# Side-chain changes in a minibinder against a tail terminator

The target was the tail terminator from Propionicimonas paludicola.

Target sequence: MTILHLHGGVRALMPAGVTHHLGQAPDDAEAPWLVSSFERQETEISEASLPLSFTDALTVTIAALTEDQANFILDQVCESLIGTRVEVEGWQVGAIQPPSVRGPYAAGLKATDTDLKYQVIRATFPFTVSR

Starting binder sequence: SSEQAKELKELYKKILSLINEYFASKDKERKKELIEEAIKLTKEYNSKLSVFIKTSSSDKELRKKFKDANFLFGRFLAYAKAQQ

Folding the sequences together gives this model.
Amino acid sequence: MTILHLHGGVRALMPAGVTHHLGQAPDDAEAPWLVSSFERQETEISEASLPLSFTDALTVTIAALTEDQANFILDQVCESLIGTRVEVEGWQVGAIQPPSVRGPYAAGLKATDTDLKYQVIRATFPFTVSR
Amino acid sequence: SSEQAKELKELYKKILSLINEYFASKDKERKKELIEEAIKLTKEYNSKLSVFIKTSSSDKELRKKFKDANFLFGRFLAYAKAQQ
């Protein structure tokens, strides 16, 4: 079972009602939308030189028209993710932990940039995985 | 059925549009109108969803998607009413 299957399983927990983009939103994307990406933050290795566990992080970037909408979407994402264990064959997945959050902050979007700025939140959800 | 799923998808789009306009609006009276329309359409969505669940058992993923959207609509209405 590949790492892509694990990440696909985690992404399937994202709430309905907001467009999801992998890695990067299209230049012409209309808010609201989400972008998700993964990072492997730590690898724990046994004395036998085999990986024991990993600490992965899901980063969710939220773009919304207003600060209130961004916070509303964040609440939806947190409700879906925090405390959930993804069932993935071949992996032992820990419960997704509460996120570190940056935002909301105003940002301009290049492809559709006008005088109107979108509100952005970045939330990083750590979780452990082992095999 | 296919027709029932189509009706739910159209209501889903309409309700999401109302939610997006609610957040974008600065007009208190317009926000009030949007809440009232969202309540009306969410009631219709709930009714049709109930029928869809009873009569369309074969597509578990689509059923989950419609149920998740219904949860979203309820949370939005609770939030929006609290702001009034």

All structures and binding effects described here were predicted by computation, and none was measured.

## Helix contacts with the target's Gly17, Phe72 and Gln76

The starting binder served as the template, the best design so far, on which each candidate was built and against which it was compared. The first candidate carried Phe23Val in helix 1, where the phenylalanine packed against the target's helical residues Asp68, Gln69 and Phe72. Phe23Val was predicted to weaken binding and was not kept. The variant could not be placed reliably on the target, probably because valine is too short to cover the surface that the ring spanned.

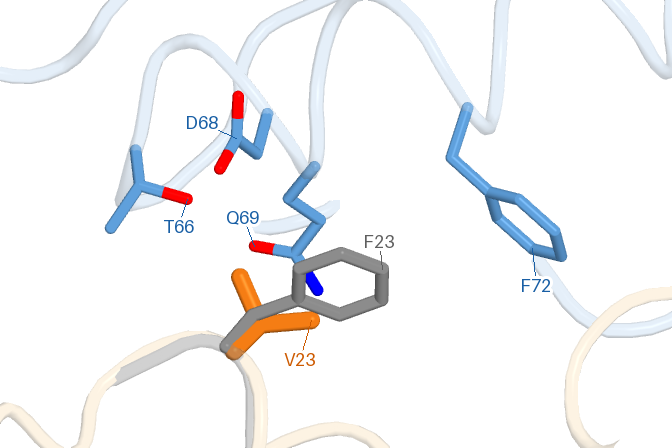
Phe23Val laid onto the template's pose, with the old side chain in gray, the new one in orange and the target's Thr66, Asp68, Gln69 and Phe72 in blue. Throughout, dashed lines are the polar contacts of just the one model drawn; the description keeps to bonds found in a majority of the models.

Tyr12Phe removed the hydroxyl from a helix 1 residue that hydrogen-bonded to the backbone of the target's loop residue Gly17. Following this change, the binder was predicted to bind about as strongly as before, and the template stood. Phe12 only grazed that glycine, so the lost hydrogen bond appeared to contribute little.

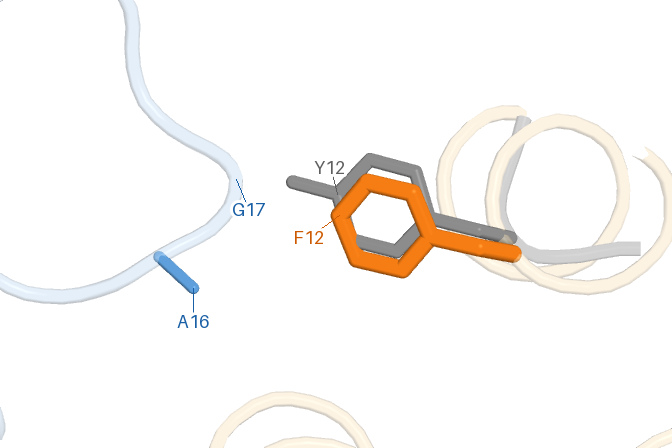
Tyr12Phe beside the target's Ala16 and Gly17.

Arg75Phe, in helix 3, replaced a residue that hydrogen-bonded to the target's Gln76 and packed against both it and Glu79. The variant showed poorer predicted binding and was set aside. Its position on the target was uncertain. A phenyl ring offers no hydrogen-bonding group to these polar residues, which may account for the loss.

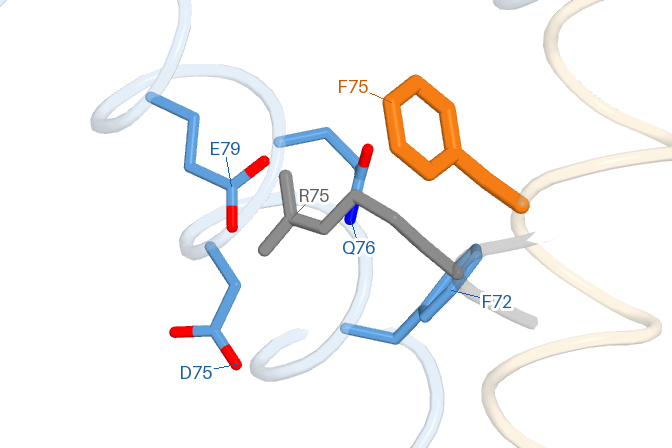
Arg75Phe with the target's Phe72, Asp75, Gln76 and Glu79.

Tyr12Gln/Asn20Leu/Phe23Lys altered helix 1. In the template, Tyr12 bonded to the target's Gly17 backbone, Asn20 lay against target Pro32 and hydrogen-bonded to target Gln69, and Phe23 covered the target's Asp68, Gln69 and Phe72. The combination weakened predicted binding and was rejected. No dependable binding mode emerged. Losing the Phe23 ring may have been enough, as with valine, but the changes were not separated.

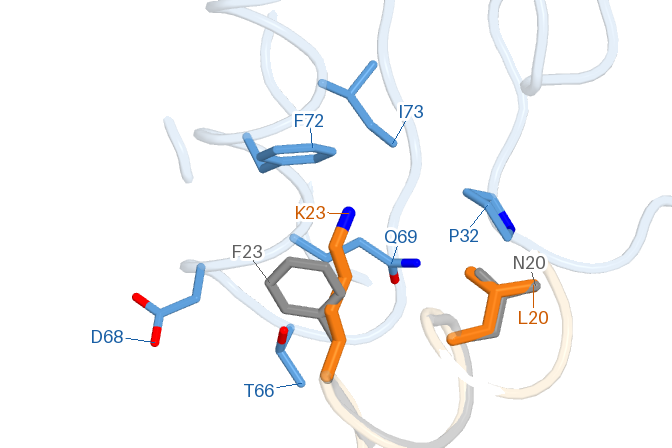
Phe23Lys and Asn20Leu laid onto the template's pose, with the target's Pro32, Thr66, Asp68, Gln69, Phe72 and Ile73.

## The target's Leu65 and the binder's helix 3

Ala24Lys lengthened a helix 1 side chain that only brushed the target's loop residues Leu65 and Thr66. Following this change, the binder was predicted to bind more strongly, and the candidate became the template. Lys24 packed against target Leu65, suggesting that the hydrocarbon part of the lysine supplied a nonpolar contact that alanine was too small to make.

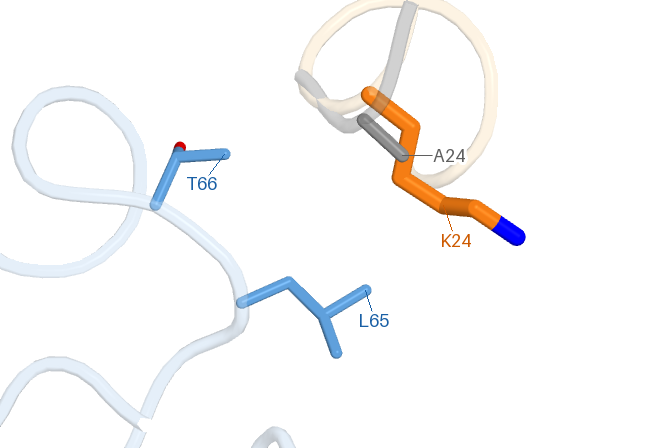
Ala24Lys next to the target's Leu65 and Thr66.

Leu72Met/Arg75Ser/Phe76Leu changed helix 3. The binder's Leu72 and Phe76 both rested on the target's Phe72, while Arg75 packed against the target's Gln76 and Glu79 and formed a salt bridge with the latter. This variant showed far poorer predicted binding and was discarded. It had no well-defined placement. Disturbing the nonpolar packing while shortening the polar side chain plausibly removed much of this helix's hold, although no single change could be blamed.

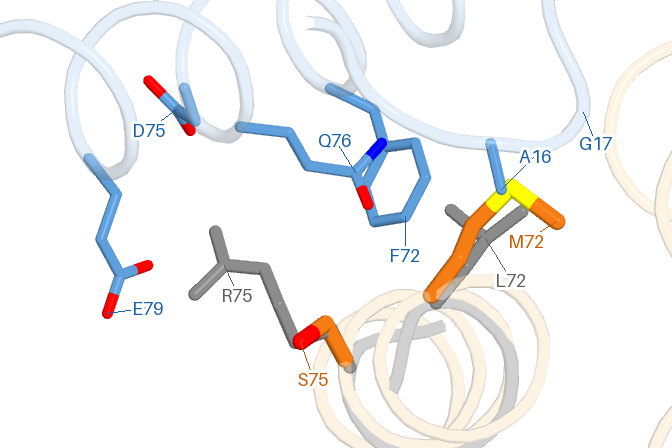
Arg75Ser and Leu72Met laid onto the template's pose, with the target's Ala16, Gly17, Phe72, Asp75, Gln76 and Glu79.

Asp68Pro replaced a helix 3 residue in marginal contact with the target's Ala16. The change was predicted to weaken binding and was not retained. The complex could not be modelled with confidence. Proline lacks the backbone amide hydrogen that a helix uses, so it may have distorted helix 3 just ahead of its main contact residues.

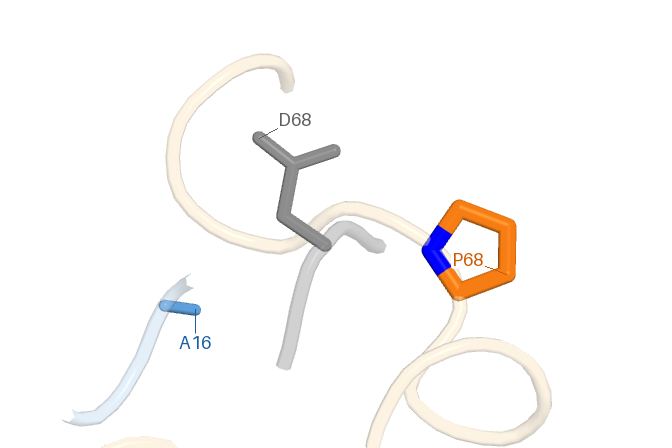
Asp68Pro laid onto the template's pose, near the target's Ala16.

Phe71Tyr added a hydroxyl to a helix 3 ring that had no consistent contact with the target. With this change, the binder was predicted to bind more strongly, and it became the new template. Tyr71 hydrogen-bonded to the target's Glu79 and packed against it. The hydroxyl, a good donor for a carboxylate, probably brought an otherwise idle ring into the interface.

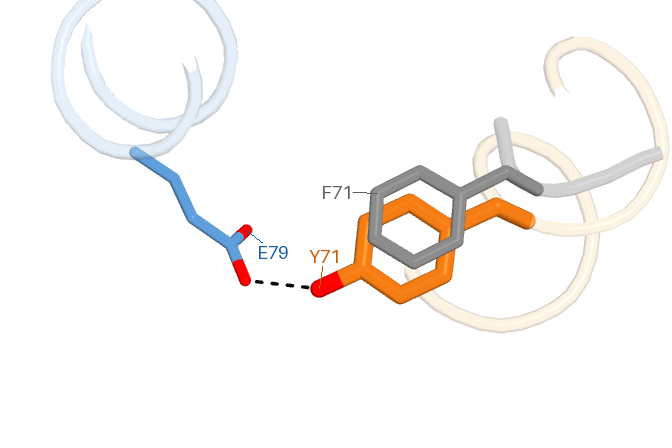
Phe71Tyr with the target's Glu79.

## The target's Gln69, Gly17 loop and Glu79

Tyr12Asn/Asn20Glu/Lys64Arg involved helices 1 and 3. Tyr12 had bonded to the target's Gly17 backbone, Asn20 had bonded to target Gln69, and Lys64 had only skimmed target Ala12. The variant showed much poorer predicted binding and was dropped. No reliable arrangement with the target was found. Possible causes included the loss of the ring at position 12, which Tyr12Phe had preserved, and a longer, negatively charged side chain at position 20, but neither was tested alone.

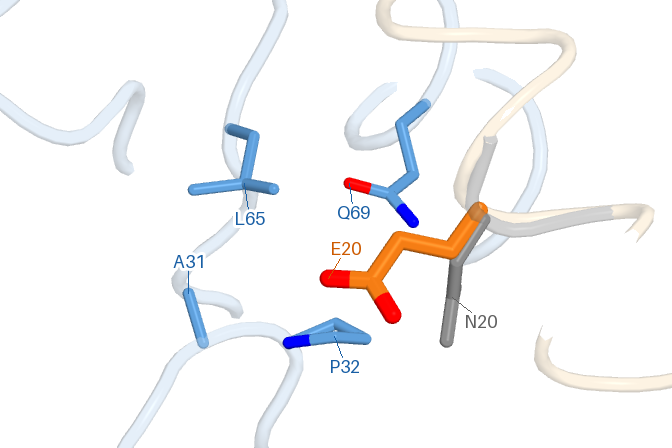
Asn20Glu with the target's Ala31, Pro32, Leu65 and Gln69.

Leu72Trp enlarged a helix 3 residue that, in this template, packed against the target's Ala16 and Phe72. Leu72Trp improved predicted binding and was carried forward. The tryptophan kept the contact with target Phe72 and lay against Pro15, Gly17 and Val18 of the target loop. Its broad indole ring appeared to fill the space between loop and helix better than leucine had. The gain came even though Tyr12 lost its hydrogen bond to target Gly17 and Tyr71 stopped packing against target Glu79.

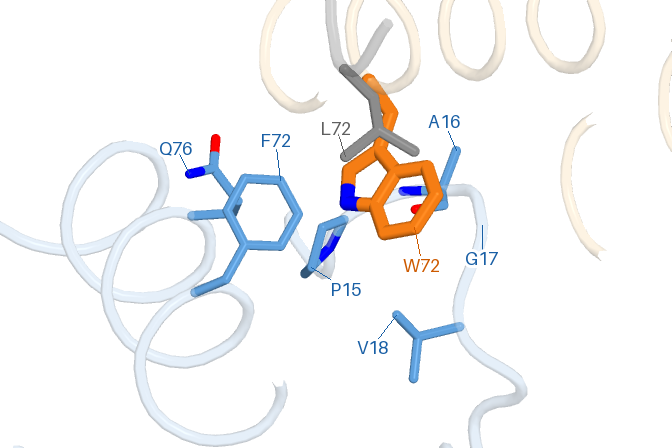
Leu72Trp among the target's Pro15, Ala16, Gly17, Val18, Phe72 and Gln76.

Arg75Gln removed the charge from a residue that formed a salt bridge with the target's Glu79 and both packed against and hydrogen-bonded to target Gln76. Following this change, the binder was expected to bind about as strongly as before, so the template retained arginine. Gln75 hydrogen-bonded to both target residues and still packed against Gln76. Taken with Arg75Phe, this suggested that the position needed hydrogen-bonding ability more than positive charge.

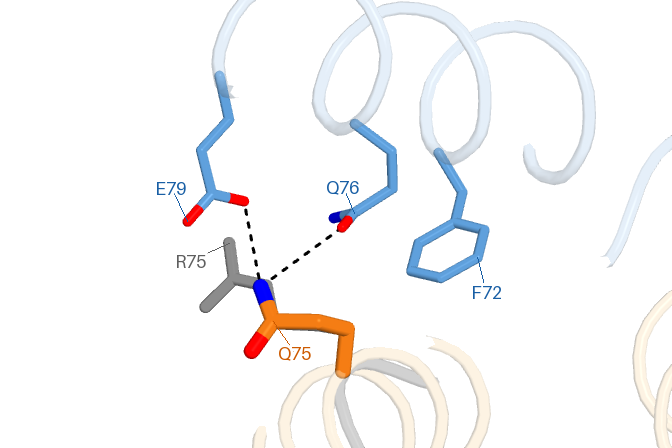
Arg75Gln with the target's Phe72, Gln76 and Glu79.

## A binder loop and further positions on helices 1 and 3

Ser57Pro changed a binder loop residue that made no regular contact with the target. The variant showed essentially unchanged predicted binding and was not adopted. Pro57 also stayed clear of the target, and the loop seemed to accommodate proline more readily than helix 3 had.

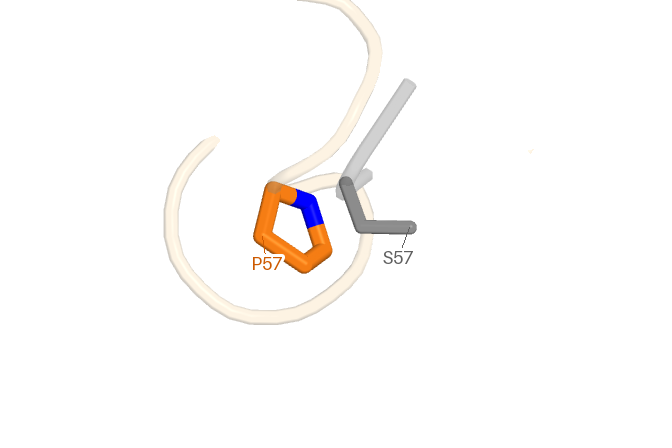
Ser57Pro, with no target residue close enough to be drawn.

Glu21Leu replaced an acidic helix 1 residue that did not engage the target. It had no appreciable effect on predicted binding, and the template was unchanged. Leu21 found no partner either, despite following Asn20 in the sequence, probably because adjacent residues in a helix point in different directions.

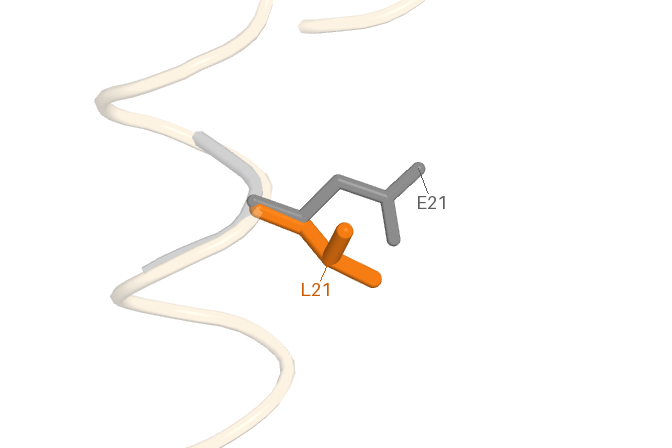
Glu21Leu, with no target residue near enough to show.

Gln83Arg added a positive charge at the end of helix 3, where the glutamine had no lasting target contact. The binder was then predicted to bind about as strongly as before, and the change was left out. Arg83 likewise formed no stable interaction with the target.

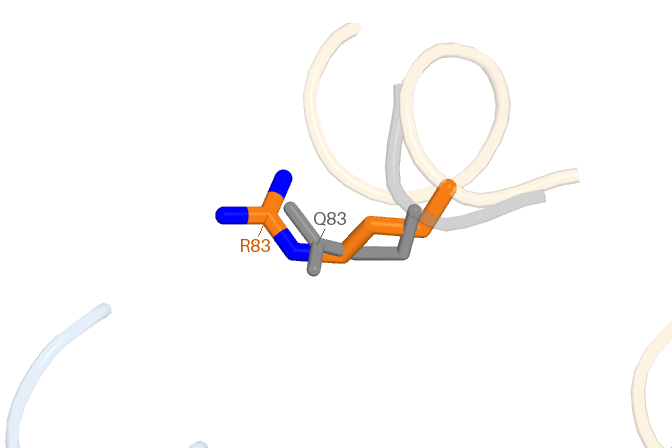
Gln83Arg, with no target residue in drawing range.

Ser56Ala/Asp68Asn/Gln83Arg combined a loop change with changes in helix 3. Of the original residues, only Asp68 reached the target, lightly touching Ala16. The variant showed poorer predicted binding and was not kept. Asn68 hydrogen-bonded to the backbone of the target's Met14 and packed against target Ala16, while Ala56 and Arg83 made no persistent contact. These added interactions did not explain the decline. Because Gln83Arg alone had been neutral, the other changes were the likelier causes.

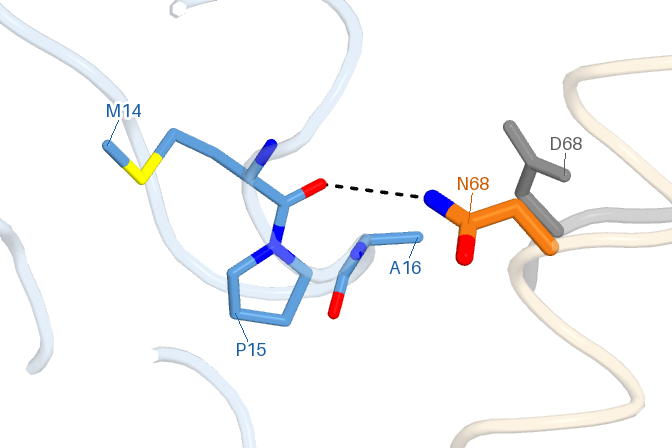
Asp68Asn beside the target's Met14, Pro15 and Ala16.

Leu16Asn/Lys24Val/Arg75Gln altered residues along the interface. Leu16 had packed against the target's Gly17 and Lys24 against target Leu65, while Arg75 had engaged target Gln76 and formed its salt bridge with target Glu79. The combination improved predicted binding and became the template.

Asn16 hydrogen-bonded to the target's Gly17 backbone, a suitable pairing because glycine has no side chain to shield its backbone. Val24 preserved the contact with target Leu65, indicating that this packing did not require lysine's charge. Gln75 hydrogen-bonded to the target's Gln76 and Glu79 and packed against its Phe72 and Gln76. Since Arg75Gln alone had been neutral, the gain probably involved position 16 or 24, or the changes acting together.

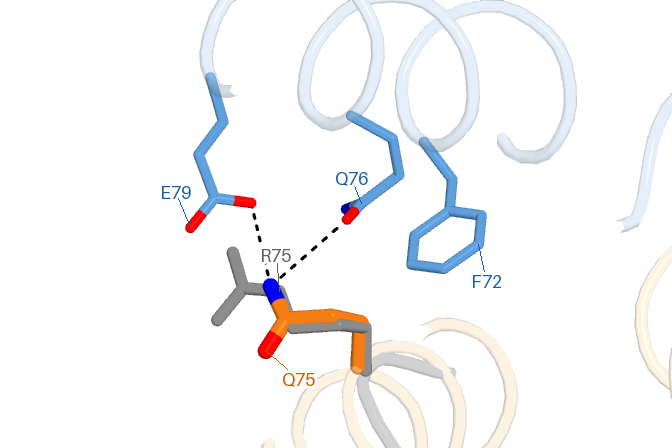
Arg75Gln, one of this candidate's changes, with the target's Phe72, Gln76 and Glu79.

## Position 23 and other helical sites

Phe23Glu put a carboxylate in place of the ring that packed against the target's Asp68, Gln69 and Phe72. Following this change, the binder was predicted to bind far more weakly, and the template kept phenylalanine. The variant had no trustworthy placement on the target. Glutamate gave up the aromatic packing, as valine had, and may also have been repelled by target Asp68.

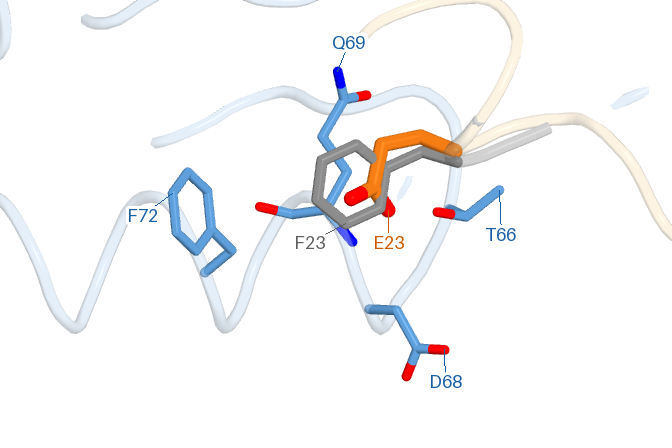
Phe23Glu laid onto the template's pose, with the target's Thr66, Asp68, Gln69 and Phe72.

Lys65Glu reversed the charge of a helix 3 residue with no sustained target contact. The variant showed about the same predicted binding and was not taken forward. Glu65 also remained outside the interface, where charge seemed to matter little.

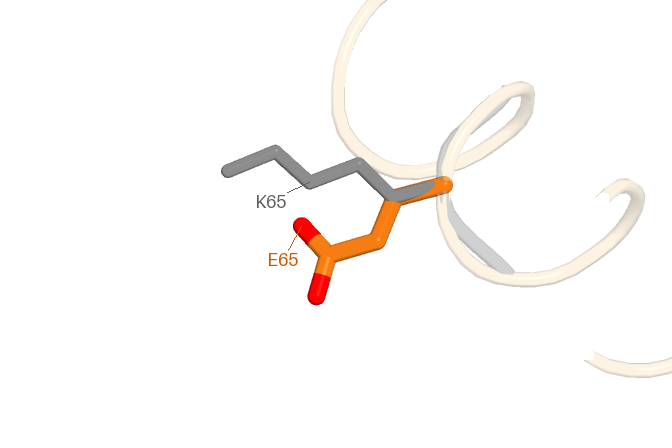
Lys65Glu, with no target residue close enough to appear.

Gln4Leu changed a residue near the start of helix 1 that did not regularly touch the target. It had no notable effect on predicted binding, and the template stood. Leu4 stayed away from the target as well, leaving its nonpolar side chain with nothing there to pack against.

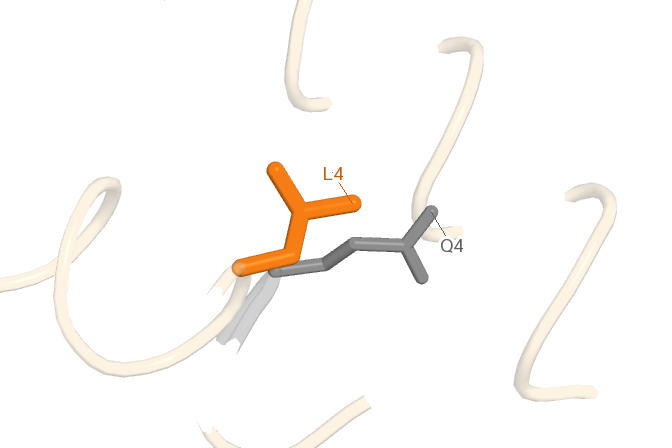
Gln4Leu, with no target residue nearby to draw.

## The resulting complex

The best design overall came from the Leu16Asn/Lys24Val/Arg75Gln candidate and differed from the starting binder by Leu16Asn/Ala24Val/Phe71Tyr/Leu72Trp/Arg75Gln. Its predicted binding was far better than that of the starting binder, and its interface was modelled with confidence.

Final binder sequence: SSEQAKELKELYKKINSLINEYFVSKDKERKKELIEEAIKLTKEYNSKLSVFIKTSSSDKELRKKFKDANYWFGQFLAYAKAQQ

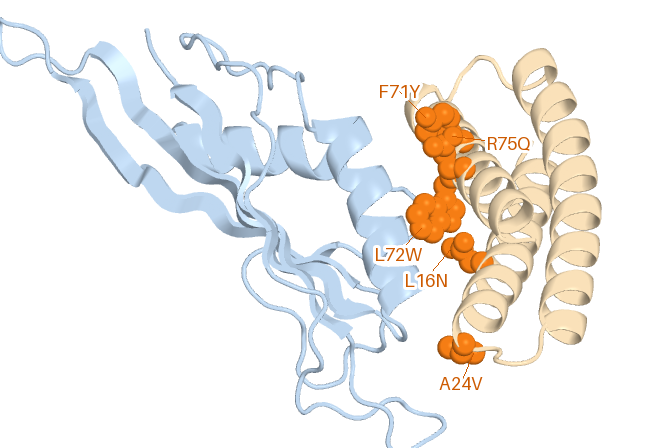
The whole final complex, with the target in pale blue, the binder in pale orange and the side chains that differ from the start as orange spheres.

## What the predictions favored at this target

The predictions favored aromatic side chains gathered around the target's Phe72, which in the final model was contacted by the binder's Phe23, Trp72, Phe76 and Tyr79, as well as Gln75. Every candidate that replaced Phe23 had weaker predicted binding. At binder position 72, tryptophan was preferred to leucine and reached from the target's helix to its Pro15–Val18 loop. Phe76 was changed only in combination and Tyr79 never, so their importance rested mainly on their contacts.

Around this core, the models favored hydrogen-bonding side chains. Tyrosine at binder position 71 paired with target Glu79, and either glutamine or arginine at 75 served the target's Gln76 and Glu79. Asn20 bonded to target Gln69 and Asn16 to the target's Gly17 backbone, although neither was tested in isolation. Tyr12 ended up packed against target Gly17 and bonded to the target's Ala16 backbone, but its hydroxyl had been dispensable in the starting binder. Position 24 suited a side chain with enough hydrocarbon to reach target Leu65, such as lysine or valine.

The predictions argued against a small or charged residue at binder position 23, phenylalanine at 75 and proline at 68 in helix 3. Single changes at positions 4, 21, 57, 65 and 83, which did not contact the target, offered no predicted gain.